# Side-chain changes in a minibinder against a DUF1284 protein

The target is a bacterial DUF1284 domain-containing protein.

Target sequence: MKIRGHHLFCLLHFEGKGYSQDFVENMYKVKEALENRGKFSLVLYCDDICKKCPYMENNECRKDVDNKLMYKDSEIVSRLGLSLEGELYDFAYVKSLIFKNFNRKDFEDLCKDCSWFSLCSEKGVFG

Starting minibinder, 84 residues: MIEKLEKIINSKDIDEKFRLLDEFLKDFISRVPKKNKVGIVGLRNYIAFRKLMKSANGGKISEEAAEFIMKQVRSLLRKIKAAQ

Predicted starting complex, target first:
């Protein structure tokens, strides 16, 4: 399974709301697999969540204007001290690193431009 | 700048391709202002690709990552041409 860096935050906040029913169903499957022993690698491009996203075209995200999301993904992975593409991670381990390295302000700065920000910010995952 | 990117795109040796890309992007970000939209994309490409290549154990990069990088190189070329 492959997950791009900023989708780690989406997985932490996901409660069944998303762009479409197909997207929501895929998010449930990805989240369940990761929480039930699934291993994953980190990538900078369209991942297993993007496969059912309405904004994915030609293996690129239409919302990734001028590679802003790709760059954000690379900065998140770097800040966690993790590797891209080769290493398989346990989601519980990566989750612990996220809470150790990111706070509420970091979450807000990363996600404020997301269509789902108001919903996610109300959940209090980062306080 | 266009000629160098076209050489990279047309290179058949994967190791030469990424070596030329690294050299090109270093030079590109030193010459193109960061406030320029094309310059910002070049900088983001350079930083992200360095991290990806550094993570590649033993210099081996996946076919998916290589395809992604080359797609971004072609996109950068189109932006450079449109800015002329």
């Amino acid at each position: 399974m492959k997950i791009r860096g900023h989708h780690l935050f989406c997985l932490l906040h996901f409660e069944g709301k998303g762009y479409s029913q197909d997207f929501v169903e895929n998010m449930y499957k990805v989240k369940e697999a990761l929480e039930n022993r699934g291993k994953f690698s980190l990538v900078l491009y369209c991942d297993d969540i993007c496969k059912k996203c309405p904004y994915m075209e030609n293996n690129e995200c239409r919302k990734d204007v001028d590679n802003k999301l790709m760059y954000k993904d690379s900065e998140i992975v770097s800040r966690l001290g993790l590797s891209l593409e080769g290493e398989l991670y346990d989601f519980a381990y990566v989750k612990s690193l996220i809470f150790k390295n990111f706070n509420r302000k970091d979450f807000e700065d990363l996600c404020k431009d997301c269509s789902w920000f108001s919903l996610c910010s109300e959940k209090g995952v980062f306080g | 700048m266009i000629e160098k990117l076209e050489k990279i795109i047309n290179s058949k040796d994967i190791d030469e391709k990424f070596r030329l890309l690294d050299e090109f992007l270093k030079d590109f970000i030193s010459r193109v202002p960061k406030k320029n939209k094309v310059g910002i994309v070049g900088l983001r490409n350079y930083i992200a690709f360095r991290k990806l290549m550094k993570s590649a154990n033993g210099g081996k990069i996946s076919e998916e990552a290589a395809e992604f990088i080359m797609k971004q190189v072609r996109s950068l070329l189109r932006k450079i041409k449109a800015a002329q």

Nothing here has been measured: every structure and every outcome comes from a computer prediction.

## 1. R44E/S55E

The double change R44E/S55E comes out far behind the starting design in the prediction. At the start, binder Arg44 on helix 3 hydrogen-bonds to the backbone of target Asp66 and lies against Asn67, Lys68 and Tyr71. Further along that helix, Ser55 meets target Ser83 and Leu84, bonding to the latter's backbone.

The mutant cannot be placed reliably on the target. A negative charge near target Asp66 is a plausible problem, but either change could be responsible. The start remains the working design.

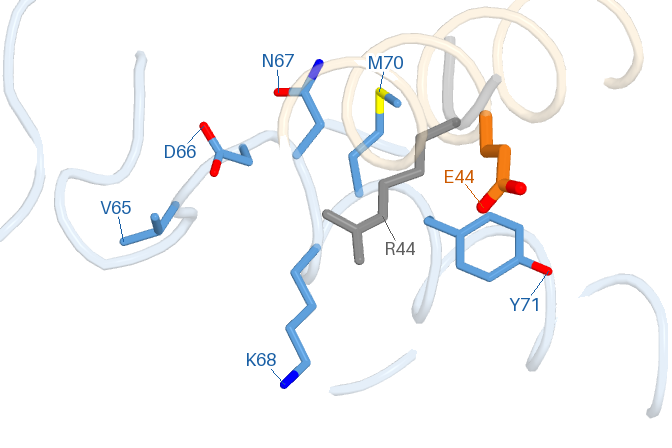
R44E laid onto the earlier pose near target Asp66, Asn67, Lys68 and Tyr71, with the old side chain in gray, the new one in orange and target residues in blue. These views use one predicted model apiece and draw its polar contacts as dashes; the text follows the consensus of the predictions, so the two can differ.

## 2. R44Y

On its own, R44Y falls far behind the working design. The model finds no dependable binding arrangement, so we can reason only from the old contacts. Tyrosine could in principle lie against target Tyr71, but it lacks arginine's flexible reach and positively charged tip. Those features probably let binder Arg44 both cover the target surface and bond to the Asp66 backbone.

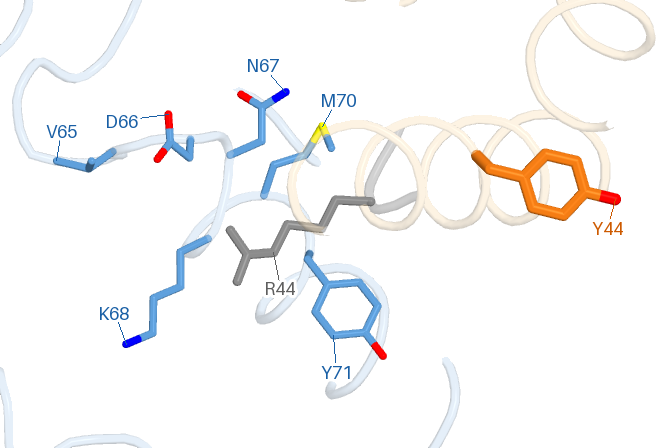
R44Y superimposed on the earlier pose, beside target Asp66, Lys68 and Tyr71.

## 3. R44H/K79H

With R44H/K79H, the prediction again puts the mutant far behind. Both original residues engage target Asp66: Arg44 at its backbone, and Lys79, from binder helix 4, through a salt bridge. Histidine is shorter than either and mostly uncharged at neutral pH, so both links may be lost. The complex is too uncertain to confirm this, and the cost of K79H alone is unknown.

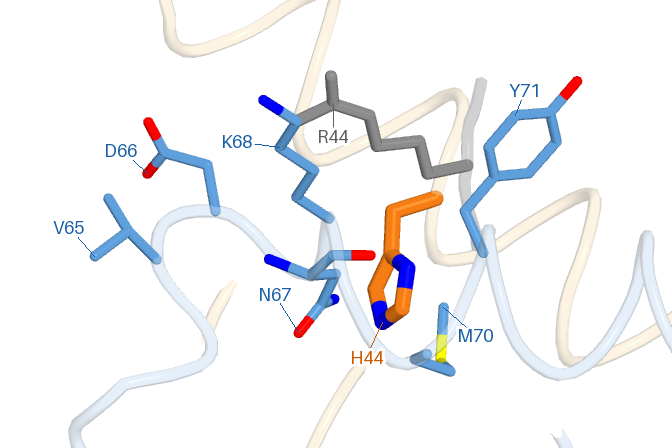
R44H laid onto the earlier pose, with target Asp66, Asn67 and Tyr71.

## 4. K51L

K51L trails the working design by a wide margin. Binder Lys51, on helix 3, faces a target helix, where it forms a salt bridge with Glu75, bonds to the backbone of Ser74 and rests against Ser74 and Ser78. Leucine offers hydrocarbon but neither a charge nor a side-chain hydrogen bond, and the mutant has no well-defined docking. This polar patch appears to need a polar partner.

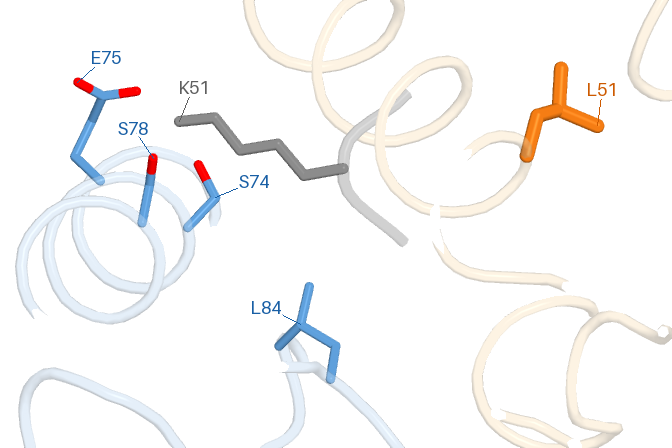
K51L superimposed on the earlier pose, facing target Ser74, Glu75 and Ser78.

## 5. R44Y/S55V

The pair R44Y/S55V also lands far behind. No trustworthy interface emerges to replace the bonds that binder Arg44 and Ser55 make to the target backbone at Asp66 and Leu84. Since R44Y is already very costly alone, we learn only that valine at position 55 does not rescue it.

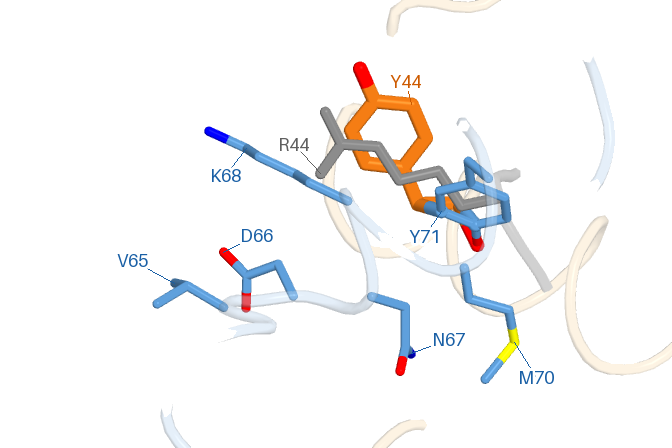
R44Y among target Asp66, Asn67, Lys68 and Tyr71.

## 6. N45W/S55M

N45W/S55M comes out far behind in the prediction. On binder helix 3, Asn45 hydrogen-bonds to target Asn67, while Ser55 sits against the target loop at Ser83 and Leu84. Both small polar residues become larger and more hydrophobic, and the binder's placement becomes uncertain. Crowding is a reasonable guess, though we cannot say at which site.

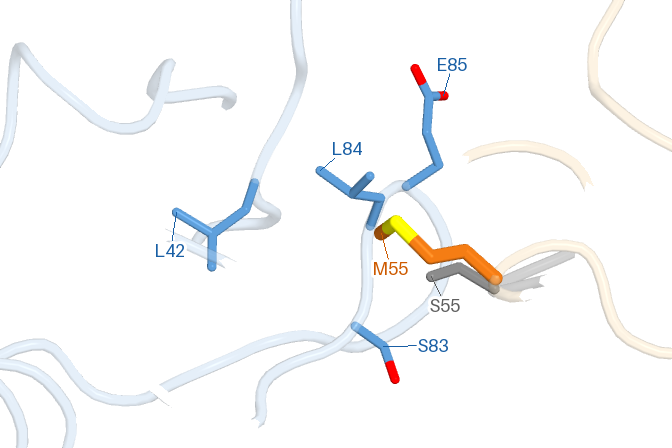
S55M laid onto the earlier pose, next to target Ser83, Leu84 and Glu85.

## 7. K37A/E64M

Combining two changes as K37A/E64M leaves the mutant a long way behind. Each removes a salt bridge: binder Lys37 on helix 3 pairs with target Asp66, and binder Glu64 on helix 4 pairs with target Lys2 while leaning on Tyr45. The model no longer settles on a complex. Lost charge pairing may be the cause, but the two contributions cannot be separated here.

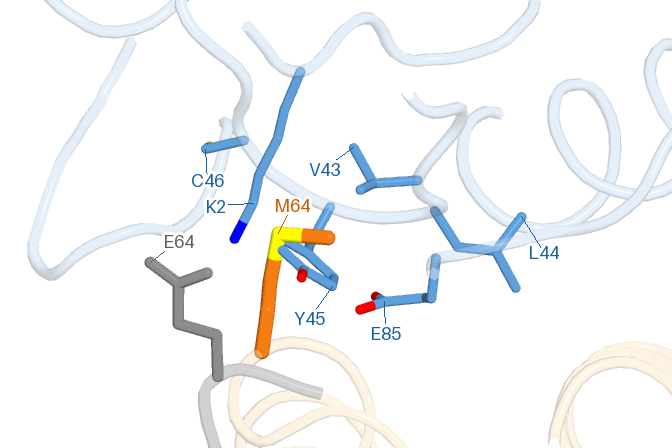
E64M superimposed on the earlier pose, near target Lys2 and Tyr45.

## 8. K71R/S75K

K71R/S75K comes out ahead in the prediction. The two positions lie one turn apart on binder helix 4. Beforehand, Lys71 bonds to the backbone of target Asn58 and touches Glu60, while binder Ser75 has no consistent partner. Afterwards, Arg71 bonds to the backbone of target Asn59, and both Arg71 and Lys75 form salt bridges with target Glu60.

Elsewhere, binder Lys37 loses its salt bridge to target Asp66. Better charge matching around the acidic Glu60 of the target plausibly outweighs that loss, although neither change can take the credit alone. Both enter the working design.

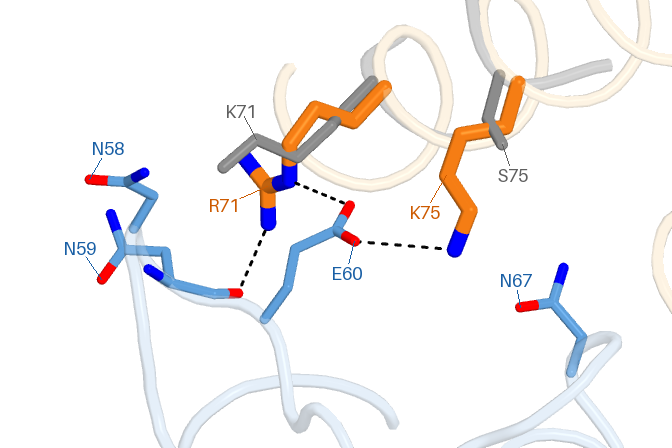
K71R/S75K with target Asn58, Asn59, Glu60 and Asn67.

## 9. R71Y

Against this new working design, R71Y comes out behind. The tyrosine still touches target Glu60 and hydrogen-bonds to it, but gives up the salt bridge and the bond to the target's Asn59 backbone. Neighbouring binder Gln72 also loses a hydrogen bond to target Glu60, while gaining contact with Met70. A neutral ring seems to suit this loop less well than a flexible cation, and Arg71 stays.

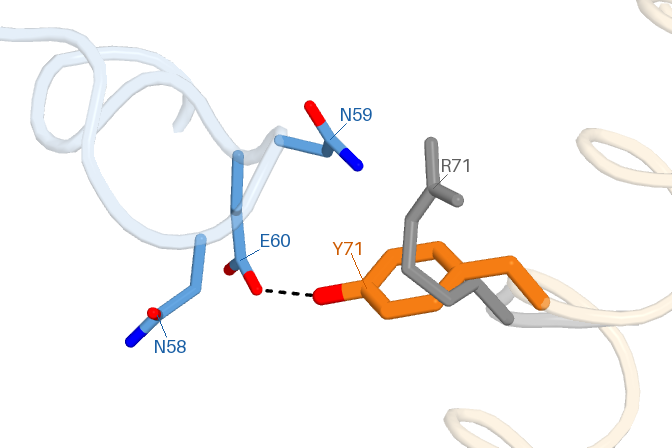
R71Y beside target Asn58, Asn59 and Glu60.

## 10. E64D

E64D finishes about level with the working design. Aspartate is one methylene shorter than glutamate, yet it keeps both the salt bridge to target Lys2 and the contact with Tyr45. This position on helix 4 apparently accepts either length of acid. With nothing gained, the binder retains Glu64.

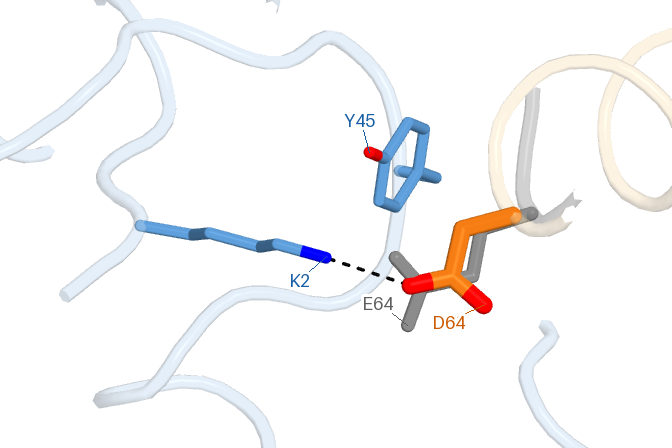
E64D with target Lys2 and Tyr45.

## 11. S55G

The prediction places S55G ahead. Binder Ser55 rests on target Ser83 and Leu84 and bonds to the Leu84 backbone, whereas glycine only grazes those residues and target Gly86. The contacts alone do not explain the gain. Perhaps removing the side chain lets helix 3 sit more comfortably against this loop, at a benefit greater than the hydrogen bond provides. Gly55 is carried forward.

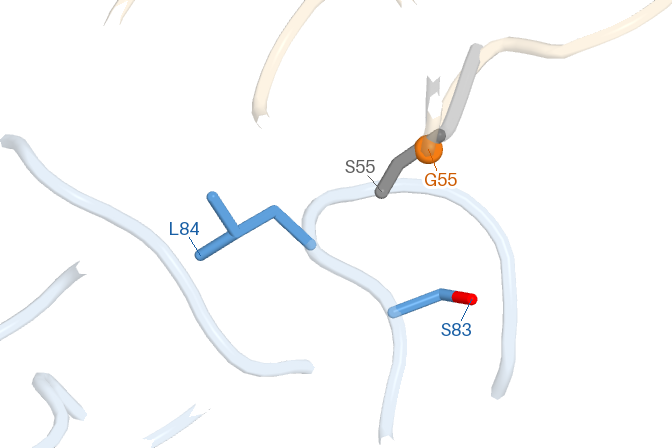
S55G next to target Ser83 and Leu84.

## 12. G55Y

G55Y drops far behind the updated working design. Tyrosine makes fuller contact than glycine with target Ser83 and Leu84. In addition, binder Arg44 gains contact with target Asn67, and binder Lys51 gains a bond to the backbone of target Ser74. More contacts evidently need not mean a better design. One inference is that bulk fits poorly here, which agrees with the advantage of glycine over serine. Gly55 is kept.

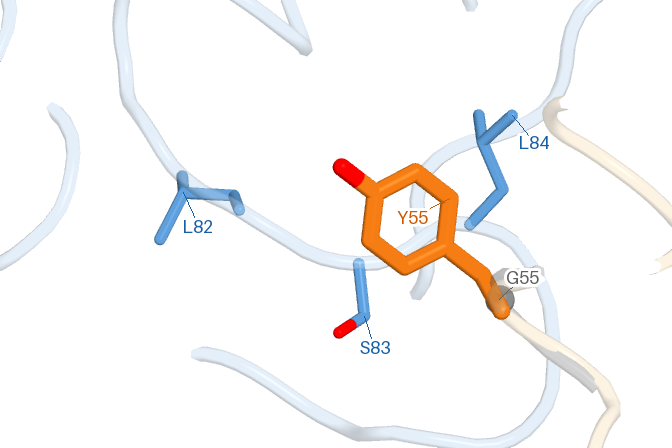
G55Y alongside target Leu82, Ser83 and Leu84.

## 13. V41S

Making the change V41S puts the mutant far behind. Val41, on binder helix 3, presses against target Asp66, which the smaller serine hardly reaches. The gains at binder Arg44 and Lys51 seen in the previous mutant recur without making up the difference. Position 41 probably needs nonpolar bulk to cover this loop, even though the target residue it faces is charged.

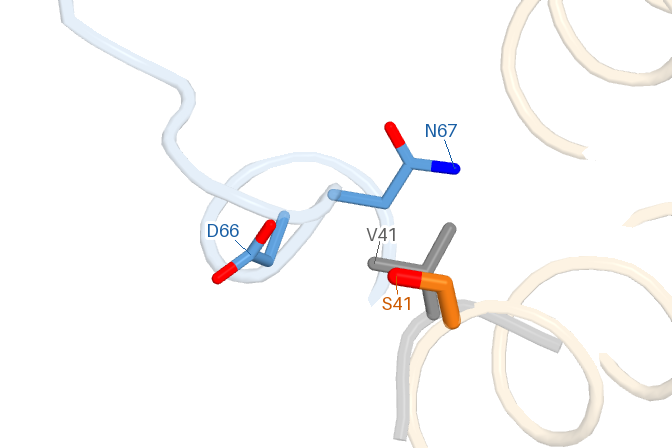
V41S near target Asp66 and Asn67.

## 14. F49D/K51L

F49D/K51L ends up far behind in the prediction. In the working design, Phe49 on helix 3 only brushes target Met70, while binder Lys51 touches target Ser74, pairs with Glu75 and bonds to Ser78. The mutant yields no credible docking. K51L is very costly alone in the starting design and may be explanation enough. Replacing a hydrophobic ring with an acid could also disturb the binder's fold, but that effect is not isolated.

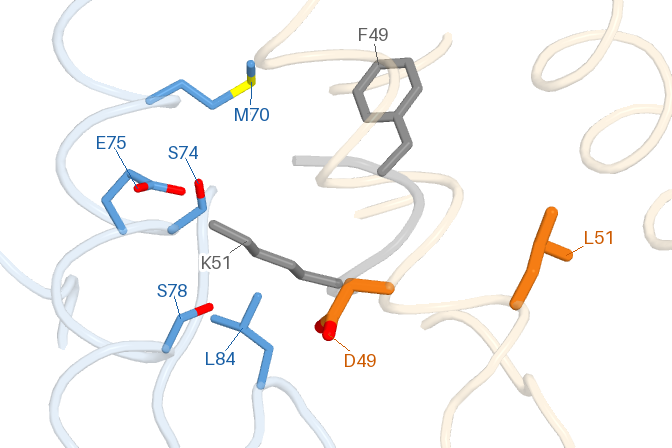
F49D/K51L laid onto the earlier pose, with target Met70, Ser74, Glu75 and Ser78.

## 15. F68N

The F68N mutant comes out behind by a large margin. From binder helix 4, Phe68 lies on a hydrophobic patch formed by target Leu44, Tyr45 and Met70. Asparagine is smaller and polar, and with it the model cannot position the binder with any certainty. Burying this patch is likely an important part of the predicted binding.

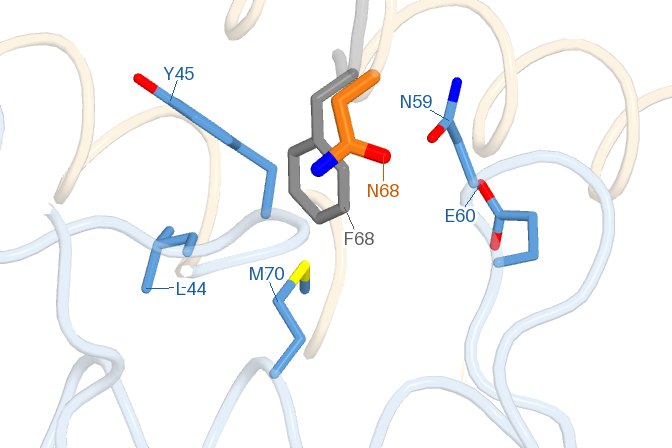
F68N superimposed on the earlier pose, among target Leu44, Tyr45 and Met70.

## 16. K37G/G55P

For K37G/G55P, the prediction is far behind the working design. Binder position 37 loses its light contact with target Asp66, and position 55 its light contact with the target loop around Leu84. Binder Lys75 also loses a hydrogen bond to target Asn67.

These losses look modest for so large a setback, so the backbone may be involved. Both changes lie in helix 3, where glycine adds flexibility and proline lacks the amide hydrogen used in helical bonding. Either could contribute.

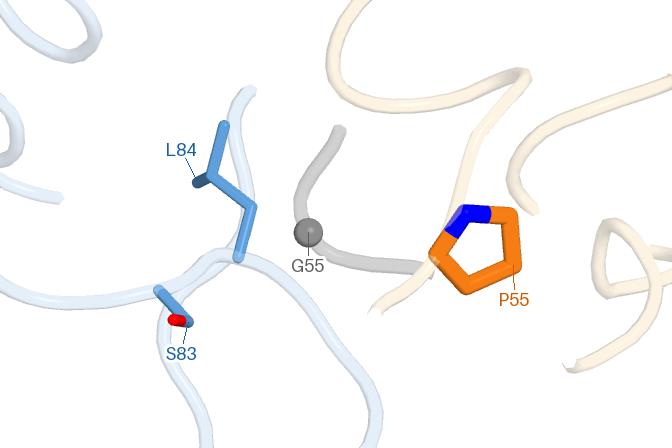
G55P beside target Ser83 and Leu84.

## 17. V41F/N45F

V41F/N45F moves ahead of the working design. Where binder Val41 touches only target Asp66, Phe41 covers both Asp66 and Asn67, and its backbone hydrogen-bonds to the latter. One turn along helix 3, Phe45 gives up asparagine's bond to target Asn67 and merely skims Asn67 and Met70.

The wider interface shifts too. Binder Arg44 gains contact with target Asn67, binder Lys51 bonds to the backbone of target Ser74, and the backbone of binder Ser62 bonds to target Glu85. On helix 4, Arg71 loses its salt bridge and Gln72 its hydrogen bond to target Glu60, and binder Lys75 loses its bond to target Asn67.

A benefit from bulk at position 41 would fit the V41S result, but neither phenylalanine is tested alone. Both are carried forward.

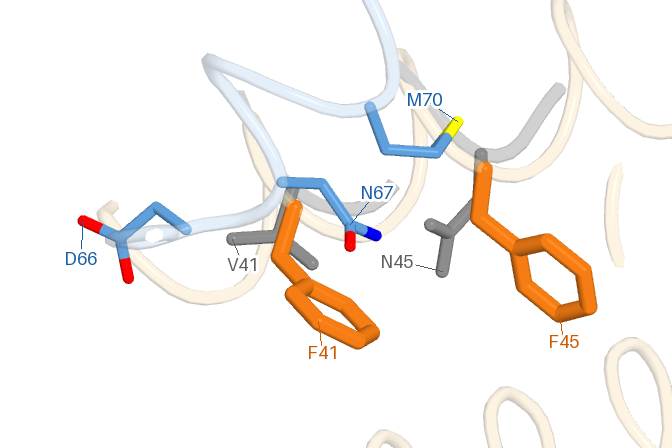
V41F/N45F with target Asp66, Asn67 and Met70.

## The resulting design

The best design of the series carries V41F/N45F/S55G/K71R/S75K. It comes out far ahead of the start in the prediction, and its interface is modelled with confidence.

Final sequence: MIEKLEKIINSKDIDEKFRLLDEFLKDFISRVPKKNKVGIFGLRFYIAFRKLMKGANGGKISEEAAEFIMRQVRKLLRKIKAAQ

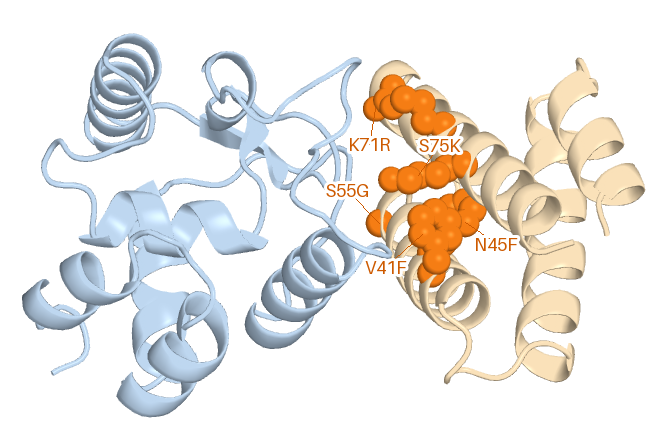
The whole final complex, with the target in pale blue, the binder in pale orange and the side chains that differ from the start as orange spheres.

## What this target wants from a binder

The predictions favor two long, positive side chains on binder helix 3: Arg44 against the target's Asp66 backbone and Tyr71, and Lys51 against target Ser74, Glu75 and Ser78. On helix 4 they favor a large hydrophobic residue, Phe68, over target Leu44, Tyr45 and Met70. Every replacement tried at these three positions falls far behind.

Size matters in opposite ways at two other binder sites. Position 41 does best with nonpolar bulk, and phenylalanines at 41 and 45 are favored as a pair. Position 55 does best with glycine.

Complementary charges appear to support these contacts. Either acid serves at binder position 64, opposite target Lys2, and binder Lys79 keeps its salt bridge to target Asp66. Binder Arg71 and Lys75 are favored together near target Glu60, although their salt bridges do not persist in the final model.

The predictions argue against removing the positive side chains at binder positions 44 and 51, putting small polar residues at 41 or 68, or placing tyrosine at 55 or 71. Proline in helix 3 is also suspect, though it is tested only alongside another change.